Changing a minibinder against a Flavobacterium lipocalin

The site on this lipocalin family protein from Flavobacterium posed a problem of mixed chemistry. Its strands and a short helix presented aromatic and aliphatic side chains among histidines and amides, with acidic loops alongside. A binder had to cover the greasy surface without stranding the polar groups. Nothing here was made or assayed, and all structures and outcomes were computed.

Target sequence: MKKITLYLSALILLSFTIQQFSETNLIGKWKIIKIKNNVGSEIGASAFYGQTFTYKNDHTIVHFNPENSLYKEQTGKWELVENIIYHYDDEQEKNQFGKIIKLNHTEFVVEQTKDKIVTTIFYKRIK

Starting 75-residue binder: ERERALRLARRSFFKRVTRAYQLIGQIINDNPEADLARFEAAAADGDDDDEEVAIARLVAQILRNIIRERREERR

Structure prediction before any mutation:
């Protein structure tokens, strides 16, 4: 009897953790709505002209860039380790895209840090 | 030859996108025209399969859009 209670408690905790940083919430198509940095600068979605990331449940990622005249879609792979998103190219080492600071069904916010500049990328789900 | 060029263009693609977004985040400032000139020069100077050239092209593309948007906002 007490093992069942322990399993239910672990399941509840796991579900709560999964809902906070769940790969299920990441699956879908995302469009940049703005990029900010920690020194006060900001640019809006039109700078990226409809570029999107699509994360699929088979752990493939598709980048779409309608301004690429040669190849509008490129496919790679993704991995989420704790709050870090990695993108893979064919036979390449992991590339850290960034650290998730918010992820729910409609919002996805990623942070990148380089040379004391913190860049925050805000995404909205479009599918 | 074309197949080799496509294979090389796909190599490190997501790394190049990450680097381009990092660079954009670092250089969002008052003078995107000067930054555009620098990245356009870097993009013009090399082969399509050069990683730094490919990054510079994507950064330049985004910078052109920033400049266009800011000019339209001033109207």

The binder met the target mainly through helices 2 and 4. Each step changed binder residues in the incumbent, the best design up to that point, and was judged against it.

Step 1 made Thr18Leu and Tyr21Thr in helix 2. Thr18 had hydrogen-bonded to target Asn95 and touched Phe97; Tyr21 had lain among target Ile32, Phe48, Phe53, Phe97 and Ile121, bonding to Gln51. Checked in silico, the pair looked like a downgrade. Leu18 reached target Gln112 but lost the Asn95 bond, and Thr21 met only Gln112 and Ile121. Either loss could have been responsible.

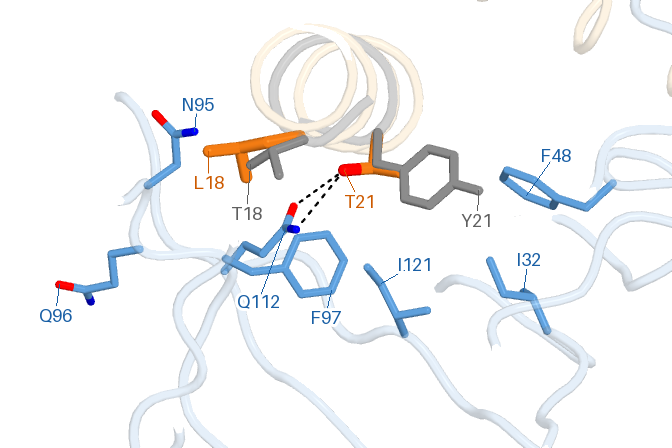
Tyr21Thr and Thr18Leu near target Phe48, Asn95 and Phe97, with old side chains gray, new ones orange and target residues blue. In every panel, a dashed line is a polar contact in that particular model; the text counts only contacts that most of the models share.

Step 2 combined Tyr21Glu with Ile62Lys, Ile66Leu and Arg68Met in helix 4. Tyr21 had occupied its hydrophobic pocket, Ile62 had touched target Phe48, Ile66 had touched Ile43 and Ala47, and Arg68 had no steady partner. The modeled complex suggested much looser binding. Glu21 kept only the bond to target Gln51, and Leu66 merely grazed its neighbors. Lys62 gained a salt bridge to target Glu67, but placing charges beside aromatic rings probably cost more.

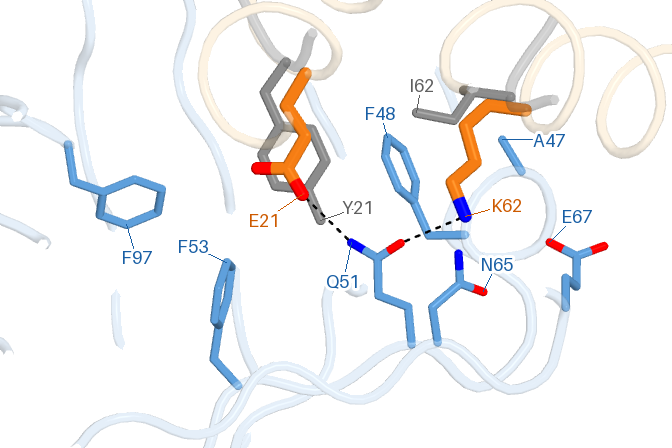
Tyr21Glu and Ile62Lys near target Phe48, Gln51, Phe53 and Glu67.

Step 3 made Ser12Gly and Phe13Pro where a loop entered helix 2. Ser12 had brushed target Asp89 and Gln92; Phe13 had rested on His63 and Gln74, its backbone bonding to Asp89. With these installed, the binder was predicted to be superior, and it became the incumbent. Neither new residue made much contact, but binder Val17 gained target Gln74, Thr18 traded Asn95 for His87, and Gln22 bonded to the Gln96 backbone. A flexible glycine followed by proline, which suits a helix's first turn, may have reseated the helix.

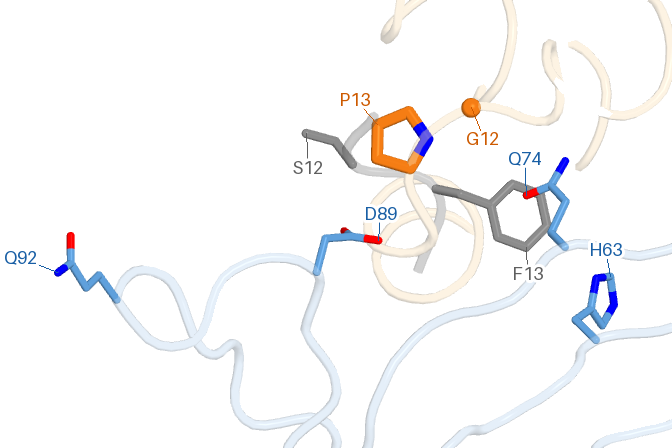
Phe13Pro and Ser12Gly near target His63, Gln74 and Asp89.

Step 4 made Arg10Ala, Phe14Ser, Asn65Val and Arg68Lys. Arg10, in helix 1, had touched target Tyr71. Phe14, in helix 2, had filled a pocket of target Phe53, Ile61, His63, Gln74, Thr75, Gly76 and His87. Binder Asn65 had bonded to target Ala47 and Glu67, and Arg68 had grazed Glu67. With these changes, predicted binding went down sharply. The pose shifted, Ser14 kept only His87 from that pocket, and Val65 lost its hydrogen bonds. The emptied pocket was a likely cause, though not an isolated one.

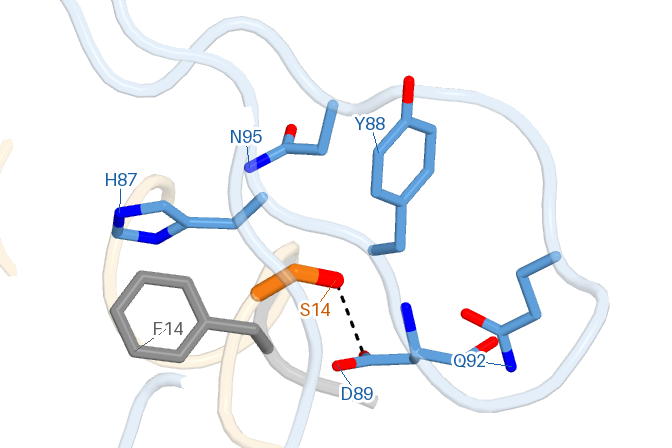
Phe14Ser near target His87, Tyr88 and Asn95, with the old binder laid onto the new pose.

Step 5 made Pro13Arg, Tyr21Thr, Arg68Ala and Glu69Asn. Pro13 and Arg68 had touched the target only lightly, Tyr21 had met target Ile32, Phe48, Phe53 and Gln51, and Glu69, in helix 4, had bonded to Ser46. If tested, this design was expected to come out about level with the incumbent, which stayed. Arg13 reached target Tyr71, Thr21 touched Phe97, Asn69 bonded to Ser46, and binder Ile24 picked up Phe48. These gains may have offset the missing ring.

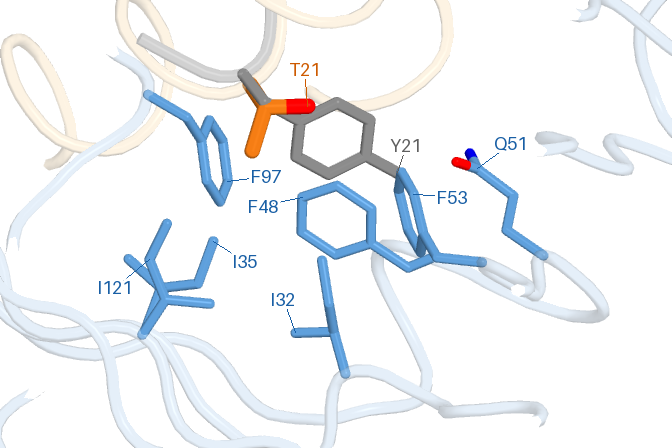
Tyr21Thr near target Ile32, Phe48, Phe53 and Phe97.

Step 6 made Pro13Tyr, Phe14His, Gly25Gln and Gln26Phe along helix 2. Pro13 had skimmed target Gln74 and Asp89, Phe14 had filled its pocket, the Gly25 backbone had bonded to Asn37 and Thr119, and Gln26 had touched Lys114 and Ile117. There was reason to expect much weaker binding. Tyr13 gained target His63 and Phe26 kept the old partners, but Gln25 lost the Thr119 bond. His14 exchanged broad packing for hydrogen bonds to the target backbone, suggesting that a polar ring was a poor substitute.

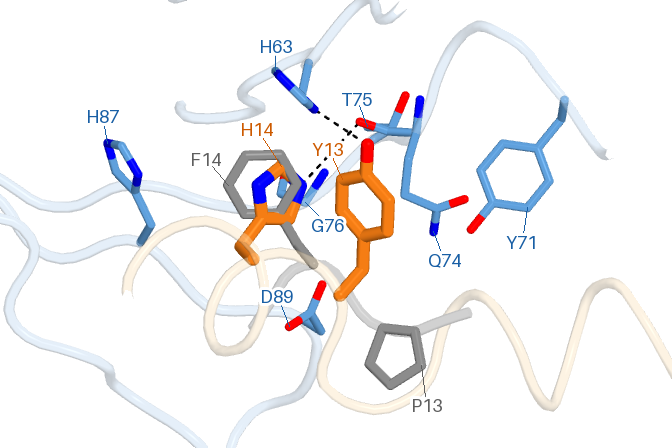
Phe14His and Pro13Tyr near target His63, Gln74, Gly76 and His87.

Step 7 made Val17Met and Tyr21Phe. Val17, in helix 2, had nestled against target Phe53, His63 and Gln74, and the Tyr21 hydroxyl had bonded to Gln51. In silico, this looked like a downgrade. Phe21 spread to target Phe97 and Ile121 but could not bond to Gln51, while Met17 lost Gln74. Binder Thr18 and Gln22 also lost their bonds, so the longer methionine may have nudged the helix.

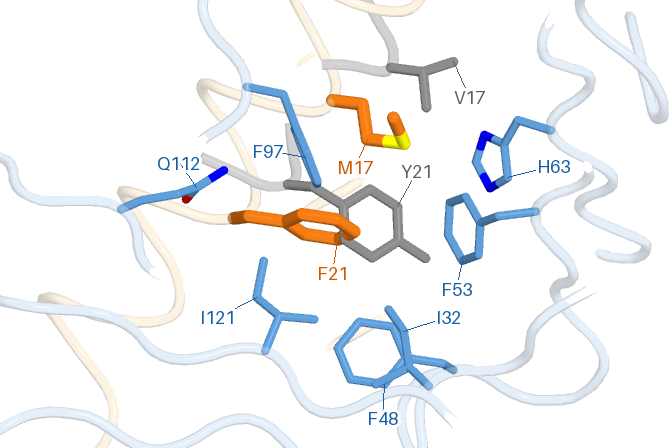
Tyr21Phe and Val17Met near target Phe48, Phe53, His63 and Phe97.

Step 8 made Lys15Glu in helix 2 with Leu58Ser, Gln61Glu and Glu69Asp in helix 4. The Lys15 backbone had bonded to target Asp89, Leu58 had skimmed Gln51, His63 and Asn65, Gln61 had met target Asn65 and Glu67, and Glu69 had bonded to Ser46. The model suggested greatly loosened binding. The hydrogen bonds at these positions survived, but Ser58 lost contact, Glu15 sat near target Asp89, and Glu61 sat near Glu67. Repulsion between acids was a plausible reason.

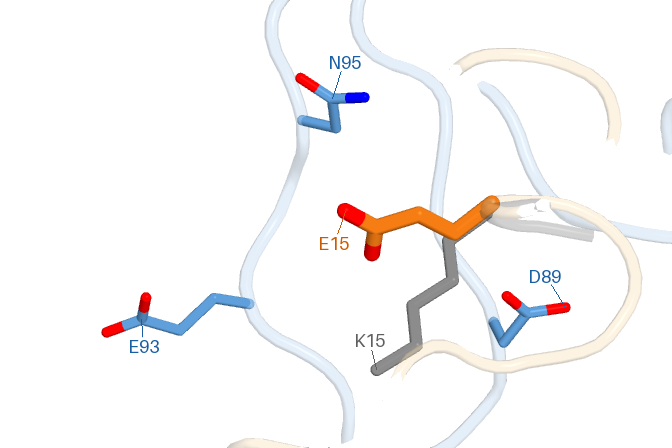
Lys15Glu near target Asp89, Glu93 and Asn95.

Step 9 made Arg10Asn and Tyr21Gln. Arg10 had leaned on target Tyr71, and Tyr21 on Ile32, Phe48 and Phe53. So changed, the binder was predicted to be inferior. Asn10 retained target Tyr71, but Gln21 touched only Ile121, and binder Val17 and Thr18 lost contacts. An amide probably suited the greasy pocket poorly.

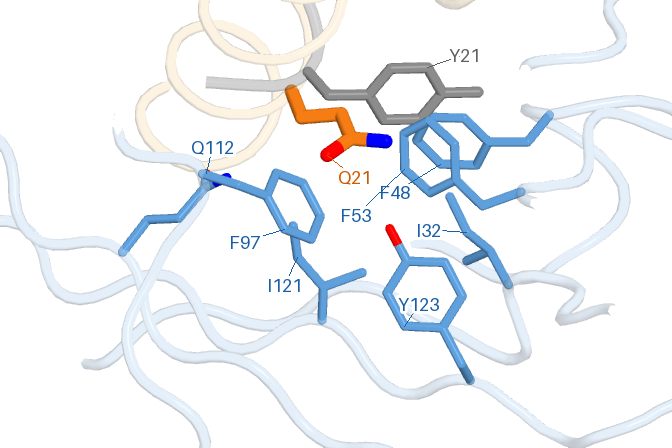
Tyr21Gln near target Ile32, Phe48, Phe53 and Ile121.

Step 10 made Lys15Gly, Val17Ala, Asp48Leu and Glu69Pro. Lys15 had bonded to target Asp89, Val17 had met Phe53, His63 and Gln74, the loop residue Asp48 had grazed Leu70 and Tyr71, and Glu69 had bonded to Ser46. Computed binding fell steeply. Gly15 kept the backbone bond, but Ala17 reached only target His63, Leu48 had no partner, and Pro69 lost its bond. Glycine and proline within helices may have compounded the lost packing.

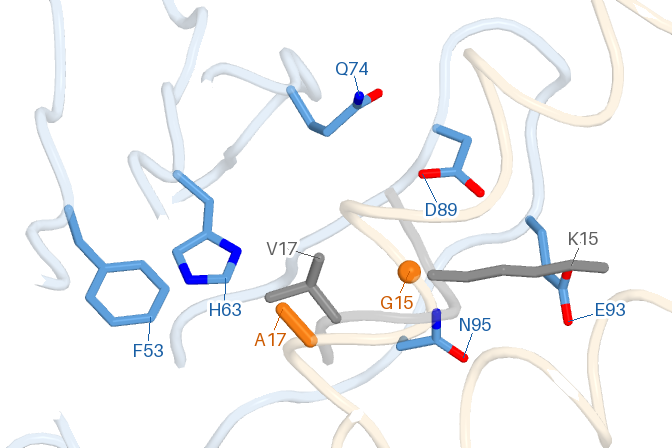
Val17Ala and Lys15Gly near target Phe53, His63, Gln74 and Asp89.

Step 11 made Arg11Lys, Val17Ala, Asn29Gly and Ile66Val. Arg11, in helix 1, had brushed target Thr75, and Asn29, in a loop, had brushed Ser41. Val17 had occupied its niche and Ile66 had touched target Ile43. If tested, the design was expected to fall far behind the incumbent. Gly29 and Val66 kept the old partners and Lys11 had none. Ala17 again lost target Phe53 and Gln74, pointing to an underfilled niche.

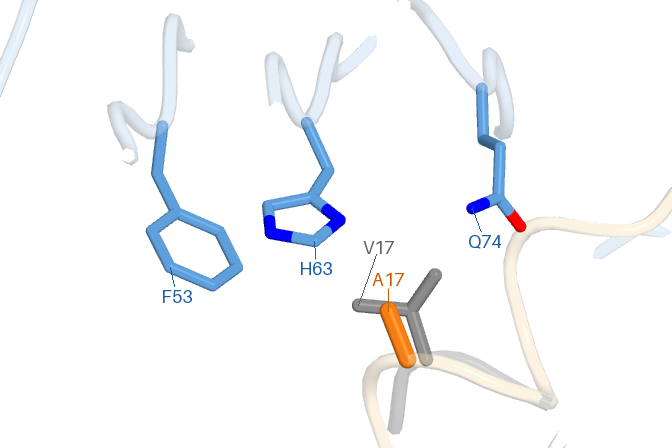
Val17Ala near target Phe53, His63 and Gln74.

Step 12 made Arg11Lys, Val17Pro, Asn29Gly and Asn31Asp. Of the old residues, only Val17 had made firm contact, with target Phe53, His63 and Gln74. There was reason to expect far weaker binding. Pro17 lost target Phe53, while Gly29 gained a backbone bond to Ser41. So small a difference in contacts explained little, but proline, lacking an amide hydrogen, may have strained helix 2.

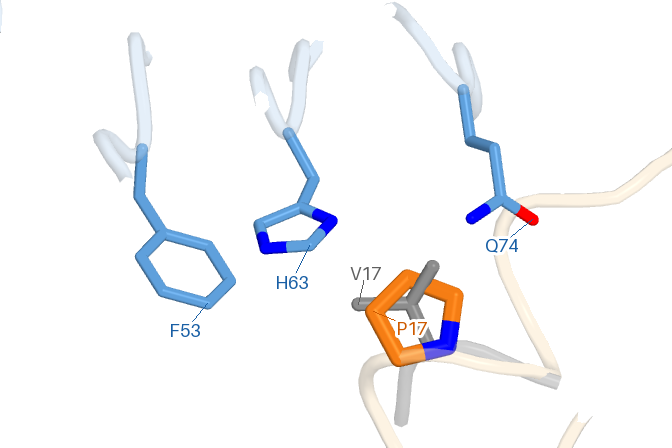
Val17Pro near target Phe53, His63 and Gln74.

Step 13 made Arg7Tyr, Val17Phe, Glu69Gln and Arg70Lys. Arg7 had lacked a partner, Val17 had sat in its niche, Glu69 had bonded to target Ser46, and Arg70 had skimmed Glu42 and Ile43. The in silico check indicated a large downgrade. Gln69 kept its bond, but Phe17 and binder Phe14 both lost target Gln74, and Thr18 and Gln22 lost their bonds. The ring was probably too bulky.

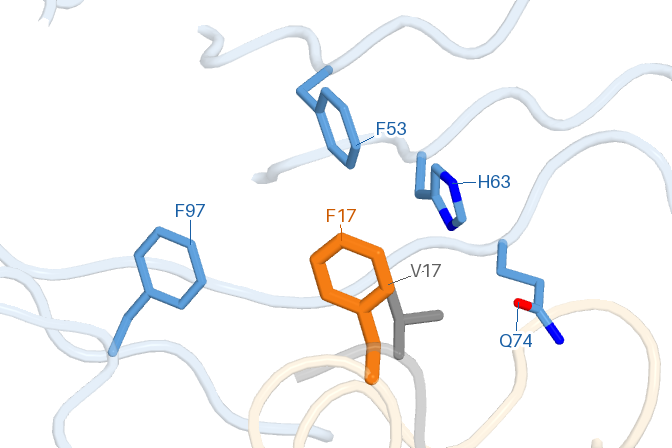
Val17Phe near target Phe53, His63, Gln74 and Phe97.

Step 14 made Lys15Ser and Glu69Lys. Lys15 had held target Asp89 through its backbone, and Glu69 had bonded to Ser46. The modeled complex suggested essentially unchanged binding, and the incumbent stayed. Ser15 preserved the backbone bond and Lys69 simply rested against target Ser46, so neither original charge seemed essential.

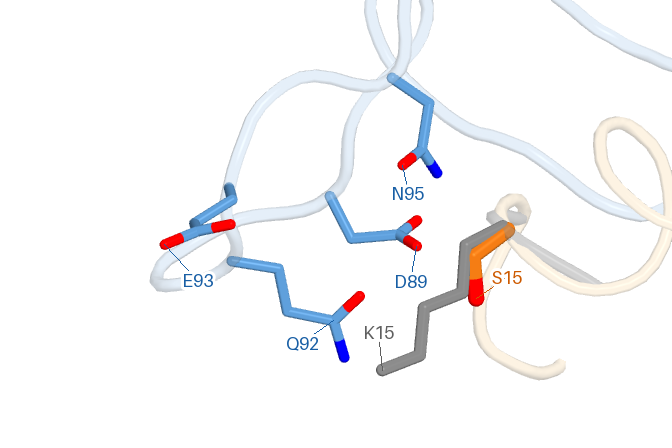
Lys15Ser near target Asp89, Glu93 and Asn95.

Step 15 made Lys15Thr and Tyr21Leu. Lys15 had bonded to target Asp89, and Tyr21 had met Ile32, Phe48, Phe53 and Gln51. With both installed, the binder was predicted to be roughly equivalent, and was not kept. Thr15 added side-chain bonds to target Asp89 and Asn95, while Leu21 covered Phe48, Phe53 and Phe97. Aliphatic packing apparently could stand in for the ring, perhaps helped by the threonine.

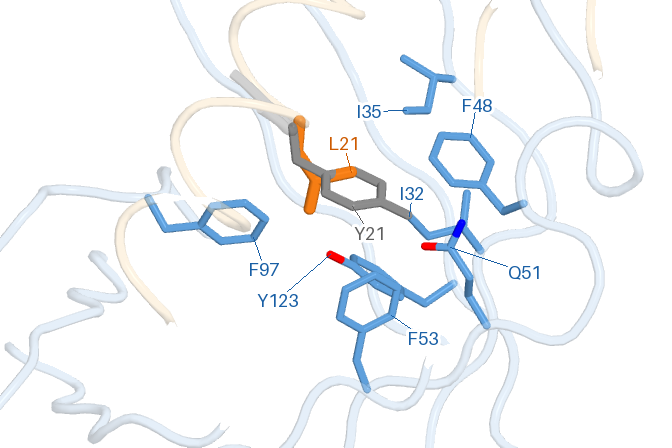
Tyr21Leu near target Phe48, Phe53 and Phe97.

Step 16 made Arg11His, Phe14Lys, Ile28Met and Glu69Pro. Arg11 had grazed target Thr75, Phe14 had filled its pocket, the loop residue Ile28 had held Ser41 and Ile43, and Glu69 had bonded to Ser46. Predicted binding dropped greatly. The binder could not be placed reliably, so no new contacts could be read. A charge replacing the enclosed phenyl ring was one likely culprit.

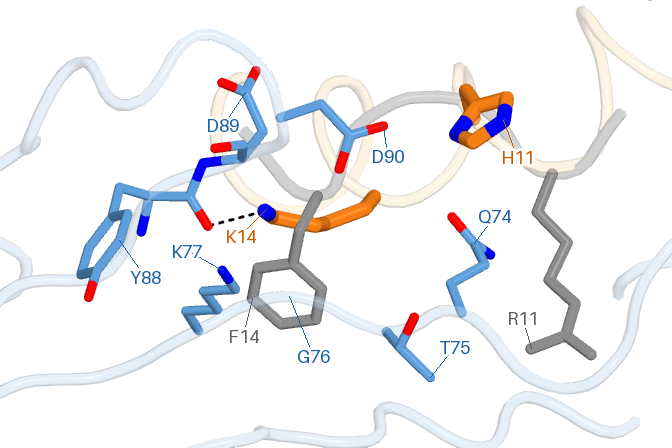
Phe14Lys and Arg11His near target Gln74, Thr75, Gly76 and Asp89.

Step 17 made Arg11Thr, Asn29Gly, Gln61Asn and Ile66Phe. Arg11 and Asn29 had brushed target Thr75 and Ser41, Gln61 had bonded to target Asn65 and touched Glu67, and Ile66 had touched Ile43. If tested, this design was expected to come out ahead, and it became the incumbent. Asn61 bonded to both target Asn65 and Glu67, Phe66 retained Ile43, and binder Tyr21 added Ile35 and Phe97, although Gly25 lost Thr119. The added bond and fuller packing may have helped, but no single change could be credited.

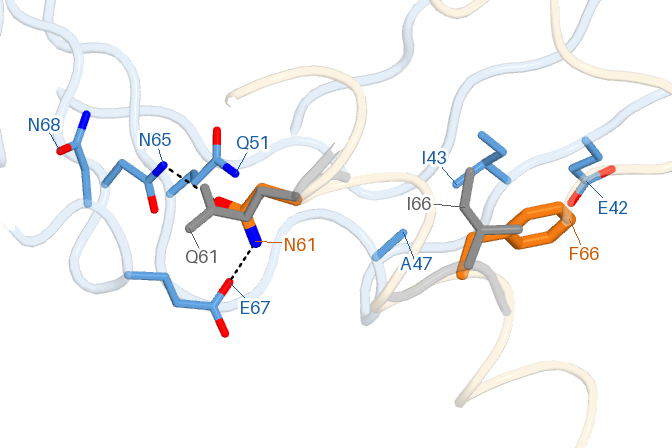
Gln61Asn and Ile66Phe near target Ile43, Asn65 and Glu67.

That design was the best overall, carrying Ser12Gly and Phe13Pro plus Arg11Thr, Asn29Gly, Gln61Asn and Ile66Phe. It was predicted to bind far better than the start, with a confidently modeled interface.

Final sequence: ERERALRLARTGPFKRVTRAYQLIGQIIGDNPEADLARFEAAAADGDDDDEEVAIARLVANILRNFIRERREERR

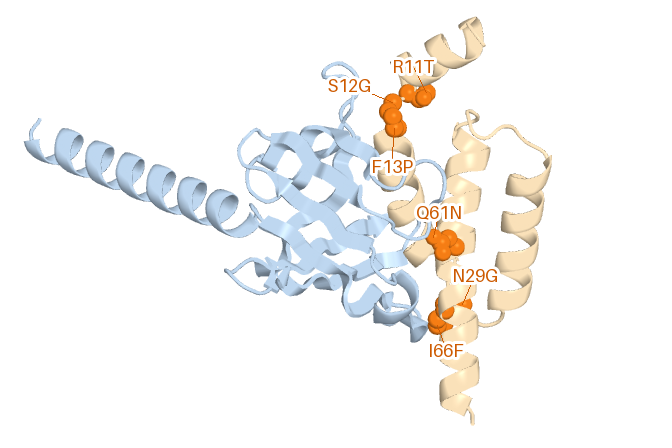
The final complex, with the target pale blue, the binder pale orange and side chains differing from the start as orange spheres.

The predictions favored a hydrophobic face on binder helix 2, with Phe14 in the target pocket between Phe53, His63 and His87, and compact, branched Val17 beside it. Every design replacing either fared worse, though always with other changes present. Position 21, facing target Phe48 and Phe53, was more forgiving: tyrosine offered packing and a bond to Gln51, while leucine, and threonine in one setting, appeared in designs that held level. Gly12 and Pro13 were favored together at the helix entrance, and position 15 accepted lysine, serine or threonine while its backbone held target Asp89.

Elsewhere, the favored design put hydrophobic Ile28 and Phe66 against target Ile43, Ile62 against Phe48, and neutral amides at binder positions 61 and 65 toward target Glu67. Position 69 tolerated asparagine or lysine. The predictions argued against polar residues at 14, smaller or bulkier ones at 17, glutamate or glutamine at 21, prolines inside helices, and new acids facing target Asp89 or Glu67.